The target is a toxin from Gammaproteobacteria.

Target sequence: MNYRLTAPAKEDLLSIWEYTTDRWNEQQADQYIDTLDTRFVWLTNTSSQWNPRPEIGDGIYTFPEQSHVIVFWELQSDIEILRVLHRRMDLQRHF

Starting antibody, with heavy and light chains each numbered sequentially: VH: QVQLQQPGSELVRPGASVKLSCKASGYNLKNNESHWVKQRPGQGLEWIGNIIPSPGDTNYNEKFKRKATLTVDTSSNTAYMELSSLTSEDSAVYFCTVLPFPYWGQGTSVTVSS VL: DVVMTQTPLSLPVSLGDQASISCRSSQSALNLIGLNFLHWYLQKPGQSPKLLIYKASNRASGVPDRFSGSGSGTDFTLKISRVEAEDLGVYFCSQKRQGLGTFGGGTKLEIK

Every structure and binding outcome described here is a computational prediction, not a measurement.

## Light L35N

Light L35, in CDR-L1, rests against W17 on a target helix. Replacing it with asparagine is predicted to strengthen binding, and the mutant becomes the running best.

N35 only grazes W17. Light Q98 gains a hydrogen bond to target D37, and light G99 a backbone hydrogen bond to T38, while heavy D57 leaves target W42 and light L32 leaves L5. The benefit may come from this resettling of the interface more than from the asparagine's own contacts.

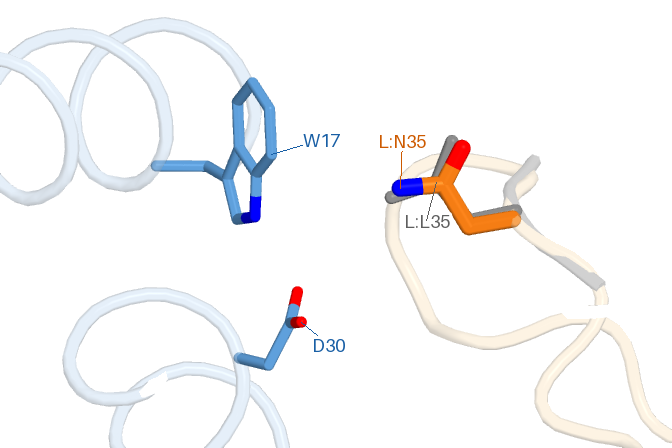
Light L35N near target W17 and D30, with the old side chain gray, the new one orange and target residues blue. Here and below, any dashes link polar atoms that lie close in one sampled model; a bond that most other predictions lack is treated as absent in the text.

## Light L32E

Light L32, also in CDR-L1, nestles among target Y3, L13, I33, D37 and F40, where a strand meets helices. With glutamate here, computed binding goes down, and the mutation is dropped.

E32 hydrogen-bonds to Y3 and touches L5, but gives up the leucine's packing and brings a negative charge near D37. The new bond probably cannot repay lost hydrophobic contact and added repulsion.

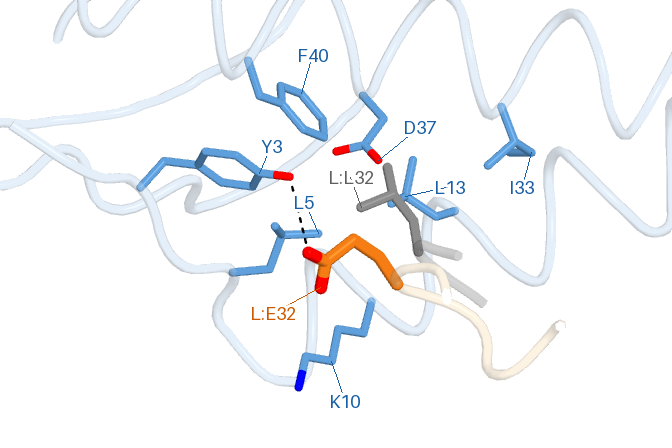
Light L32E with target Y3, L5, K10, L13, I33, D37 and F40.

## Light K55Q

Light K55, in CDR-L2, forms salt bridges with target E26 and D30. The glutamine mutant is predicted to bind far worse and is set aside.

It cannot be placed reliably on the target. Glutamine is polar but neutral, which suggests that this acidic stretch of helix needs a positive partner.

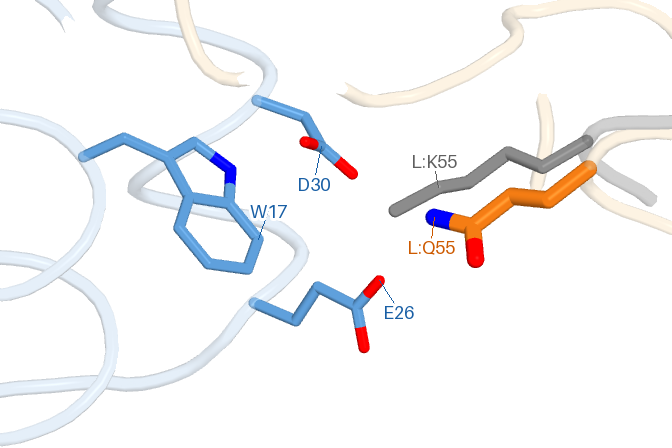
Light K55Q laid onto the earlier design's pose, with target W17, E26 and D30.

## Light L32F

Phenylalanine replaces light L32 in the pocket lined by target Y3, L13, I33, D37 and F40. The mutant is far inferior by the score, so leucine stays.

No dependable binding mode emerges. Hydrophobicity alone seems insufficient: a flat, rigid ring may not fit a space that suits a branched aliphatic chain.

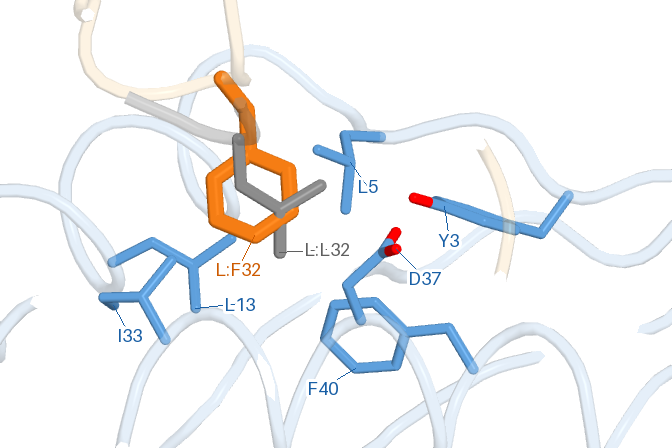
Light L32F with target Y3, L5, L13, I33, D37 and F40.

## Light L32W/Q98R

This mutant changes light L32, the pocket leucine, and light Q98 in CDR-L3, which hydrogen-bonds to target D37, touches V41 and bonds through the backbone to D34. Computed binding falls steeply, and neither mutation is kept.

The position of the antibody becomes uncertain. Tryptophan may crowd the pocket, as phenylalanine appears to, but its effect cannot be separated from the arginine's.

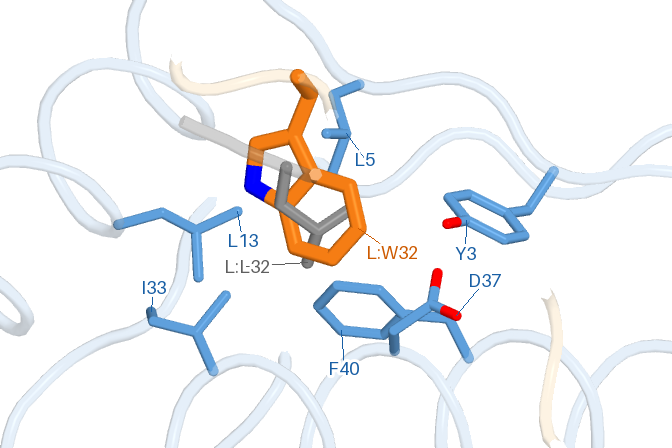
Light L32W with target Y3, L5, L13, I33, D37 and F40.

## Light Q98T

Here light Q98 alone changes, putting threonine at the site that touches target D34, D37 and V41. This is predicted to weaken binding greatly, and the running best stands.

T98 keeps the backbone bond to D34 and still touches D37, but loses the side-chain hydrogen bond and the contact with V41. Neighboring light G99 also loses its bond to T38. A short side chain that branches next to the backbone probably lacks the reach needed here.

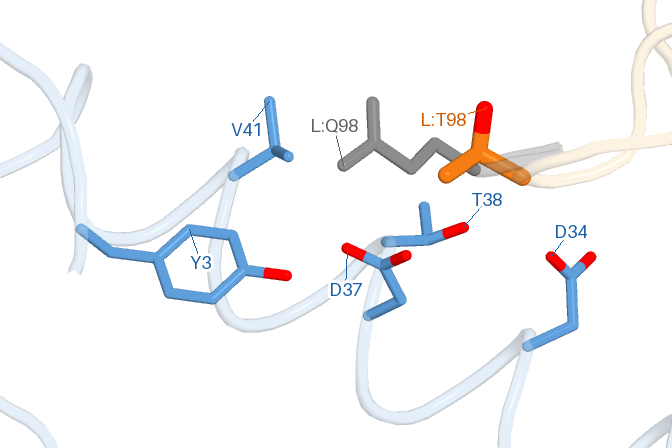
Light Q98T with target Y3, D34, D37, T38 and V41.

## Heavy F101Y, light L32D

Heavy F101, in CDR-H3, lies against target Q27, and light L32 fills the pocket beside D37. The double mutant is predicted to bind much worse and is discarded.

Its complex is too uncertain to interpret. Aspartate plausibly repeats glutamate's problem, an acid in a greasy site beside another acid, though the tyrosine may contribute.

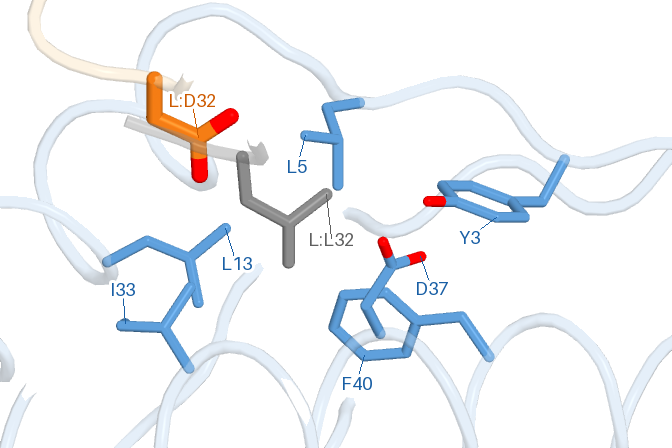
Light L32D laid onto the earlier design's pose, with target Y3, L5, L13, I33, D37 and F40.

## Light F37N/K96S

Light F37, in CDR-L1, leans on target D30, while light K96, in CDR-L3, forms a salt bridge with D34. With both replaced, computed binding goes down sharply, and the original residues are retained.

The mutant finds no convincing placement. It removes an aromatic surface and a positive charge from the same acidic helix, and either loss could be responsible.

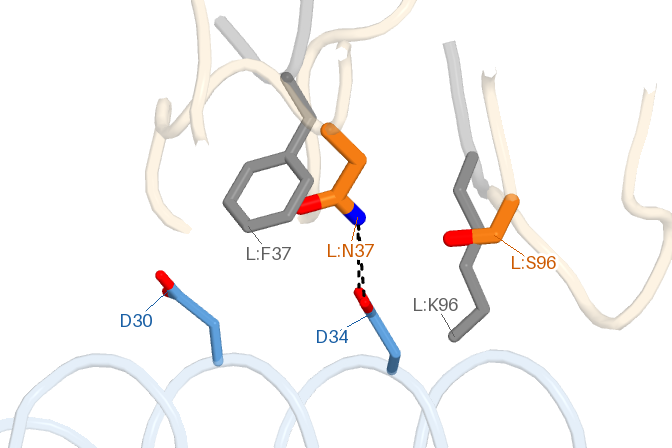
Light F37N/K96S with target D30 and D34.

## Heavy E33D, light I33V

Heavy E33, in CDR-H1, brushes target Q31, and light I33, in CDR-L1, sits against L13, L14 and W17. Shortening both gives a mutant that is inferior by the score and is not carried forward.

Heavy D33 still just brushes Q31. Light V33 keeps the isoleucine's partners and adds target I33, while heavy P55 picks up Q66. These contacts do not explain the decline.

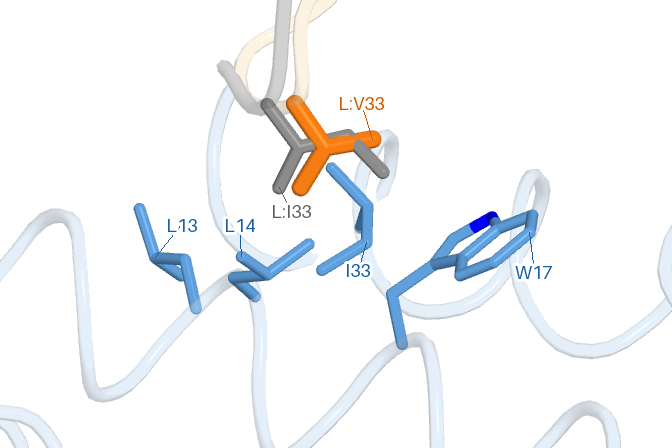
Light I33V with target L13, L14, W17 and I33.

## Heavy N31T

Heavy N31, in CDR-H1, makes only glancing contact with target Q31. Threonine leaves computed binding about the same, and the running best is unchanged.

T31 has no lasting contact with the target, so this position probably contributes little.

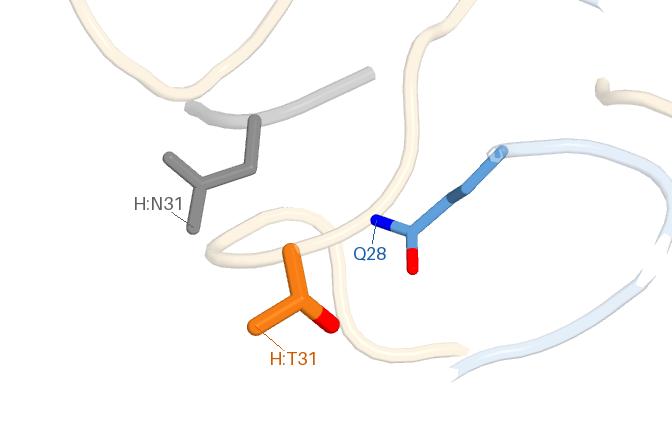
Heavy N31T near target Q28.

## Heavy E33Q

Heavy E33, which only skims target Q31, becomes its neutral amide counterpart. The mutant is predicted to bind better and takes over as the running best.

Q33 hydrogen-bonds to target D34 and T35. Heavy Y27, I52 and S54 gain contacts with Q31, T38 and R39 respectively, while light Q98 and G99 lose the bonds gained with L35N. In the starting design the glutamate lay close to D34, so the amide probably helps by replacing a like charge with a hydrogen-bond donor of the same length.

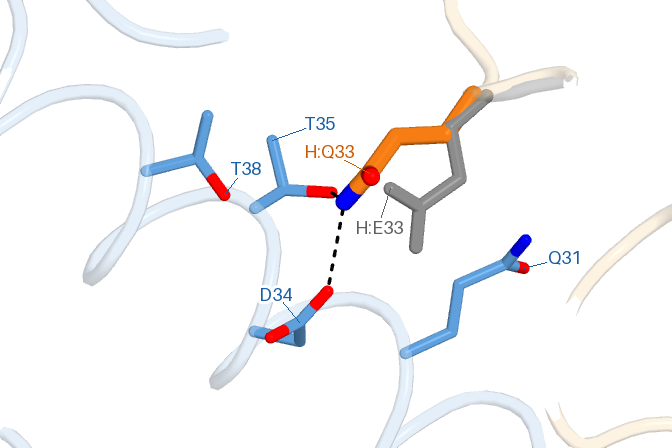
Heavy E33Q with target Q31, D34, T35 and T38, the old binder laid onto the new pose.

## Heavy F101M, light L32Y

Heavy F101 now touches target Q27 and Q31, and light L32 still occupies its pocket. Together, the two mutations are predicted to weaken binding severely, and both are dropped.

M101 keeps the same partners. Y32 hydrogen-bonds to Y3 and D37 and touches L5 and L13, but loses target I33 and F40. Poorer filling of the pocket is a likely cause, although the methionine is not tested alone.

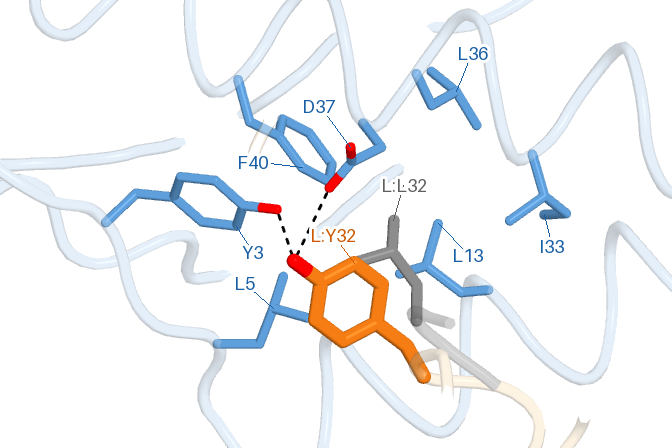
Light L32Y with target Y3, L5, L13, I33, L36, D37 and F40.

## Heavy P55Y/P100L

Heavy P55, in CDR-H2, contacts target R39, W42 and F63, whereas heavy P100, in CDR-H3, has no regular partner. With both prolines replaced, computed binding goes up, making this the running best.

Y55 lies against Q66 in a target loop, and L100 lightly touches Q27 and D30. Heavy N32 and Q33 gain hydrogen bonds to target Q31, while CDR-H2 gives up contacts with T38, R39 and W42. Removing the prolines may let the loops settle better around Q31, but neither mutation can be credited alone.

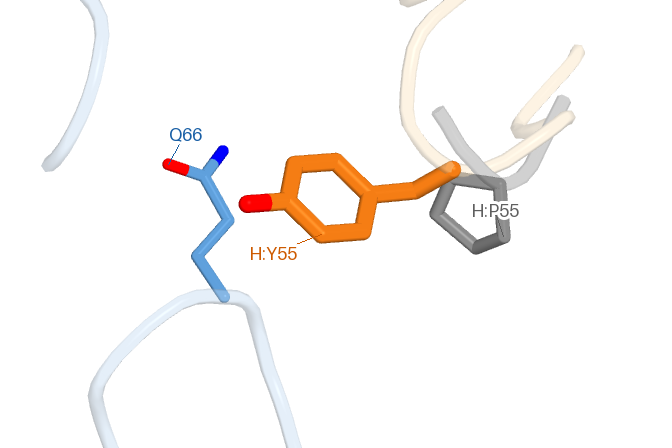
Heavy P55Y with target Q66, the old binder laid onto the new pose.

## Light L32N

In the running best, light L32 touches target L36 as well as Y3, L13, I33, D37 and F40. Asparagine, similar in size but polar, is far inferior by the score and is not adopted.

N32 hydrogen-bonds to Y3 and D37 and touches L5 and L13, but leaves I33, L36 and F40. Even without a charge, polar bonds seem a poor exchange for nonpolar packing here.

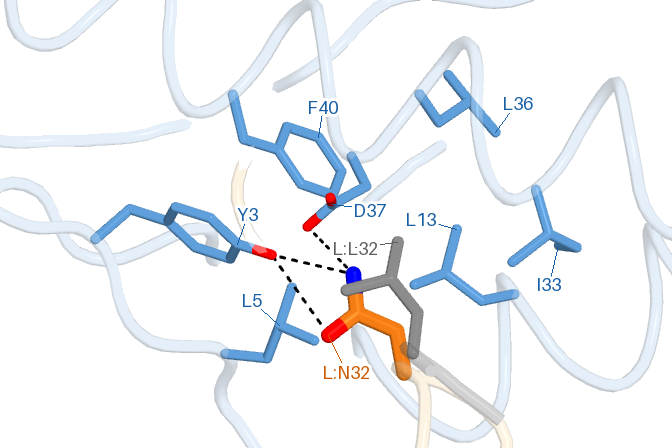
Light L32N with target Y3, L5, L13, I33, L36, D37 and F40.

## Light K55I

Light K55 bridges to target E26 and D30 and also rests against D30. The isoleucine mutant is predicted to bind far worse, so lysine remains.

The prediction settles on no trustworthy complex. With polar and hydrophobic replacements faring alike, the missing positive charge is the simplest explanation.

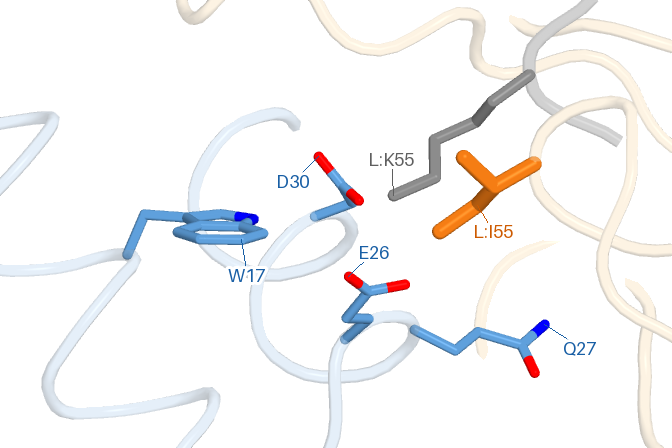
Light K55I with target W17, E26, Q27 and D30.

## Light Q98H

Light Q98 now lies against target Y3 and V41, with a backbone hydrogen bond to D37. Histidine is predicted to bind about equally well, and the running best keeps glutamine.

H98 reproduces all these contacts. Unlike threonine it reaches V41, suggesting that reach matters more here than the amide itself.

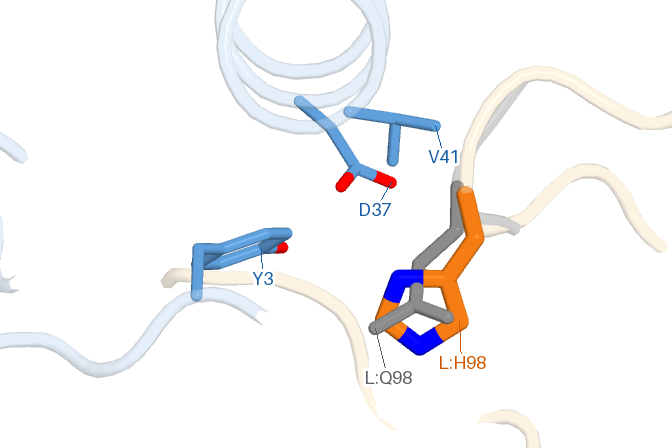
Light Q98H with target Y3, D37 and V41.

## Heavy Q33S

Heavy Q33 hydrogen-bonds to target D34 and T35, and holds Q31 through packing and a backbone bond. With serine, computed binding drops heavily, and the mutation is rejected.

Of those contacts, only the backbone bond survives. Heavy I52 also loses T35, and heavy L99 loses Q31. Serine is neutral but probably too short to reach D34 and T35, so removing the original charge is not enough.

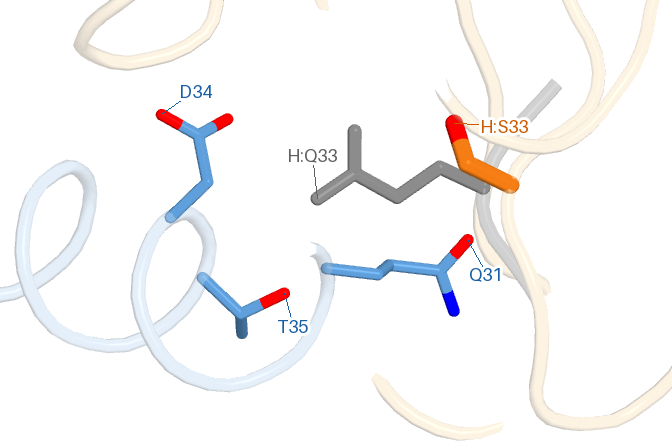
Heavy Q33S with target Q31, D34 and T35.

## Heavy I52Y, light L32Y

Tyrosine replaces both heavy I52, which touches target T35 from CDR-H2, and light L32 in its pocket. The mutant is much inferior by the score, and the running best holds.

No credible arrangement is predicted. This fits the poor showing of other aromatics at light 32, though heavy Y52 may add crowding of its own.

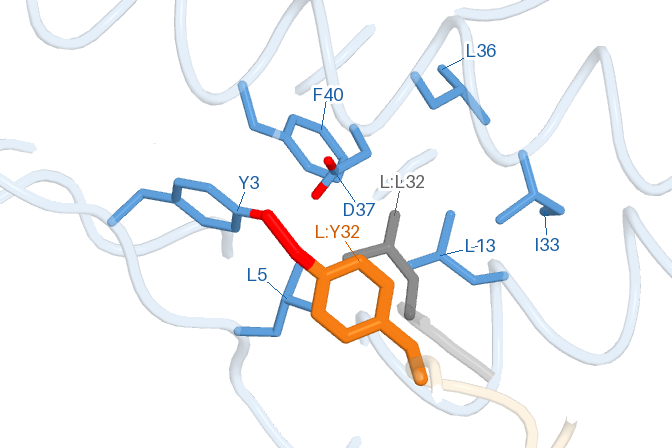
Light L32Y with target Y3, L5, L13, I33, L36, D37 and F40.

## The final design

The best design overall carries light L35N and heavy E33Q/P55Y/P100L. It is predicted to bind far better than the starting antibody, with a confidently modelled interface.

Final sequence: VH: QVQLQQPGSELVRPGASVKLSCKASGYNLKNNQSHWVKQRPGQGLEWIGNIIPSYGDTNYNEKFKRKATLTVDTSSNTAYMELSSLTSEDSAVYFCTVLLFPYWGQGTSVTVSS VL: DVVMTQTPLSLPVSLGDQASISCRSSQSALNLIGNNFLHWYLQKPGQSPKLLIYKASNRASGVPDRFSGSGSGTDFTLKISRVEAEDLGVYFCSQKRQGLGTFGGGTKLEIK

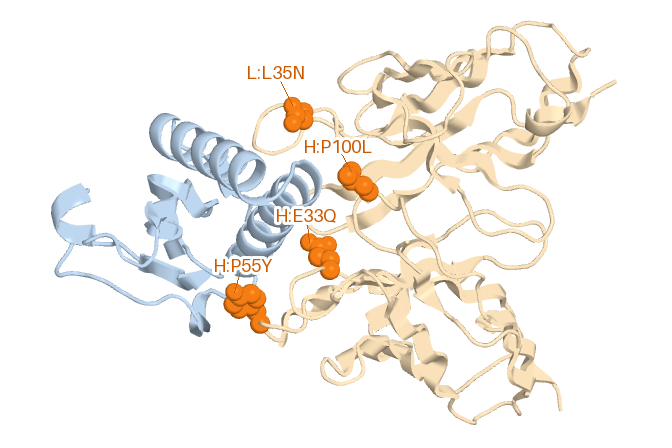
The whole final complex, with the target pale blue, the binder pale orange and side chains that differ from the start as orange spheres.

## What the target wants

The predictions favor leucine at light 32, filling the pocket of target Y3, L13, I33, L36, D37 and F40, with light I33 beside it covering L13, L14 and W17. Every mutant with an acidic, amide or aromatic residue at light 32 is predicted to bind worse, even when it gains hydrogen bonds.

Along the target's acidic helix, they favor positive charges and neutral donors. Light K55 pairs with E26 and D30, and neither neutral replacement is tolerated. Light K96 and R97 pair with D34 and D37, although neither is tested alone. Heavy 33 does best as glutamine, long enough to bond with D34 and T35, and light 98 accepts glutamine or histidine reaching Y3 and V41.

At the margins, the predictions prefer asparagine to leucine at light 35, and heavy Y55 with L100 to the pair of prolines. They argue against placing acids beside the target's aspartates, shortening heavy 33 or light 98, and trading the pocket's close nonpolar fit for bulk or polarity.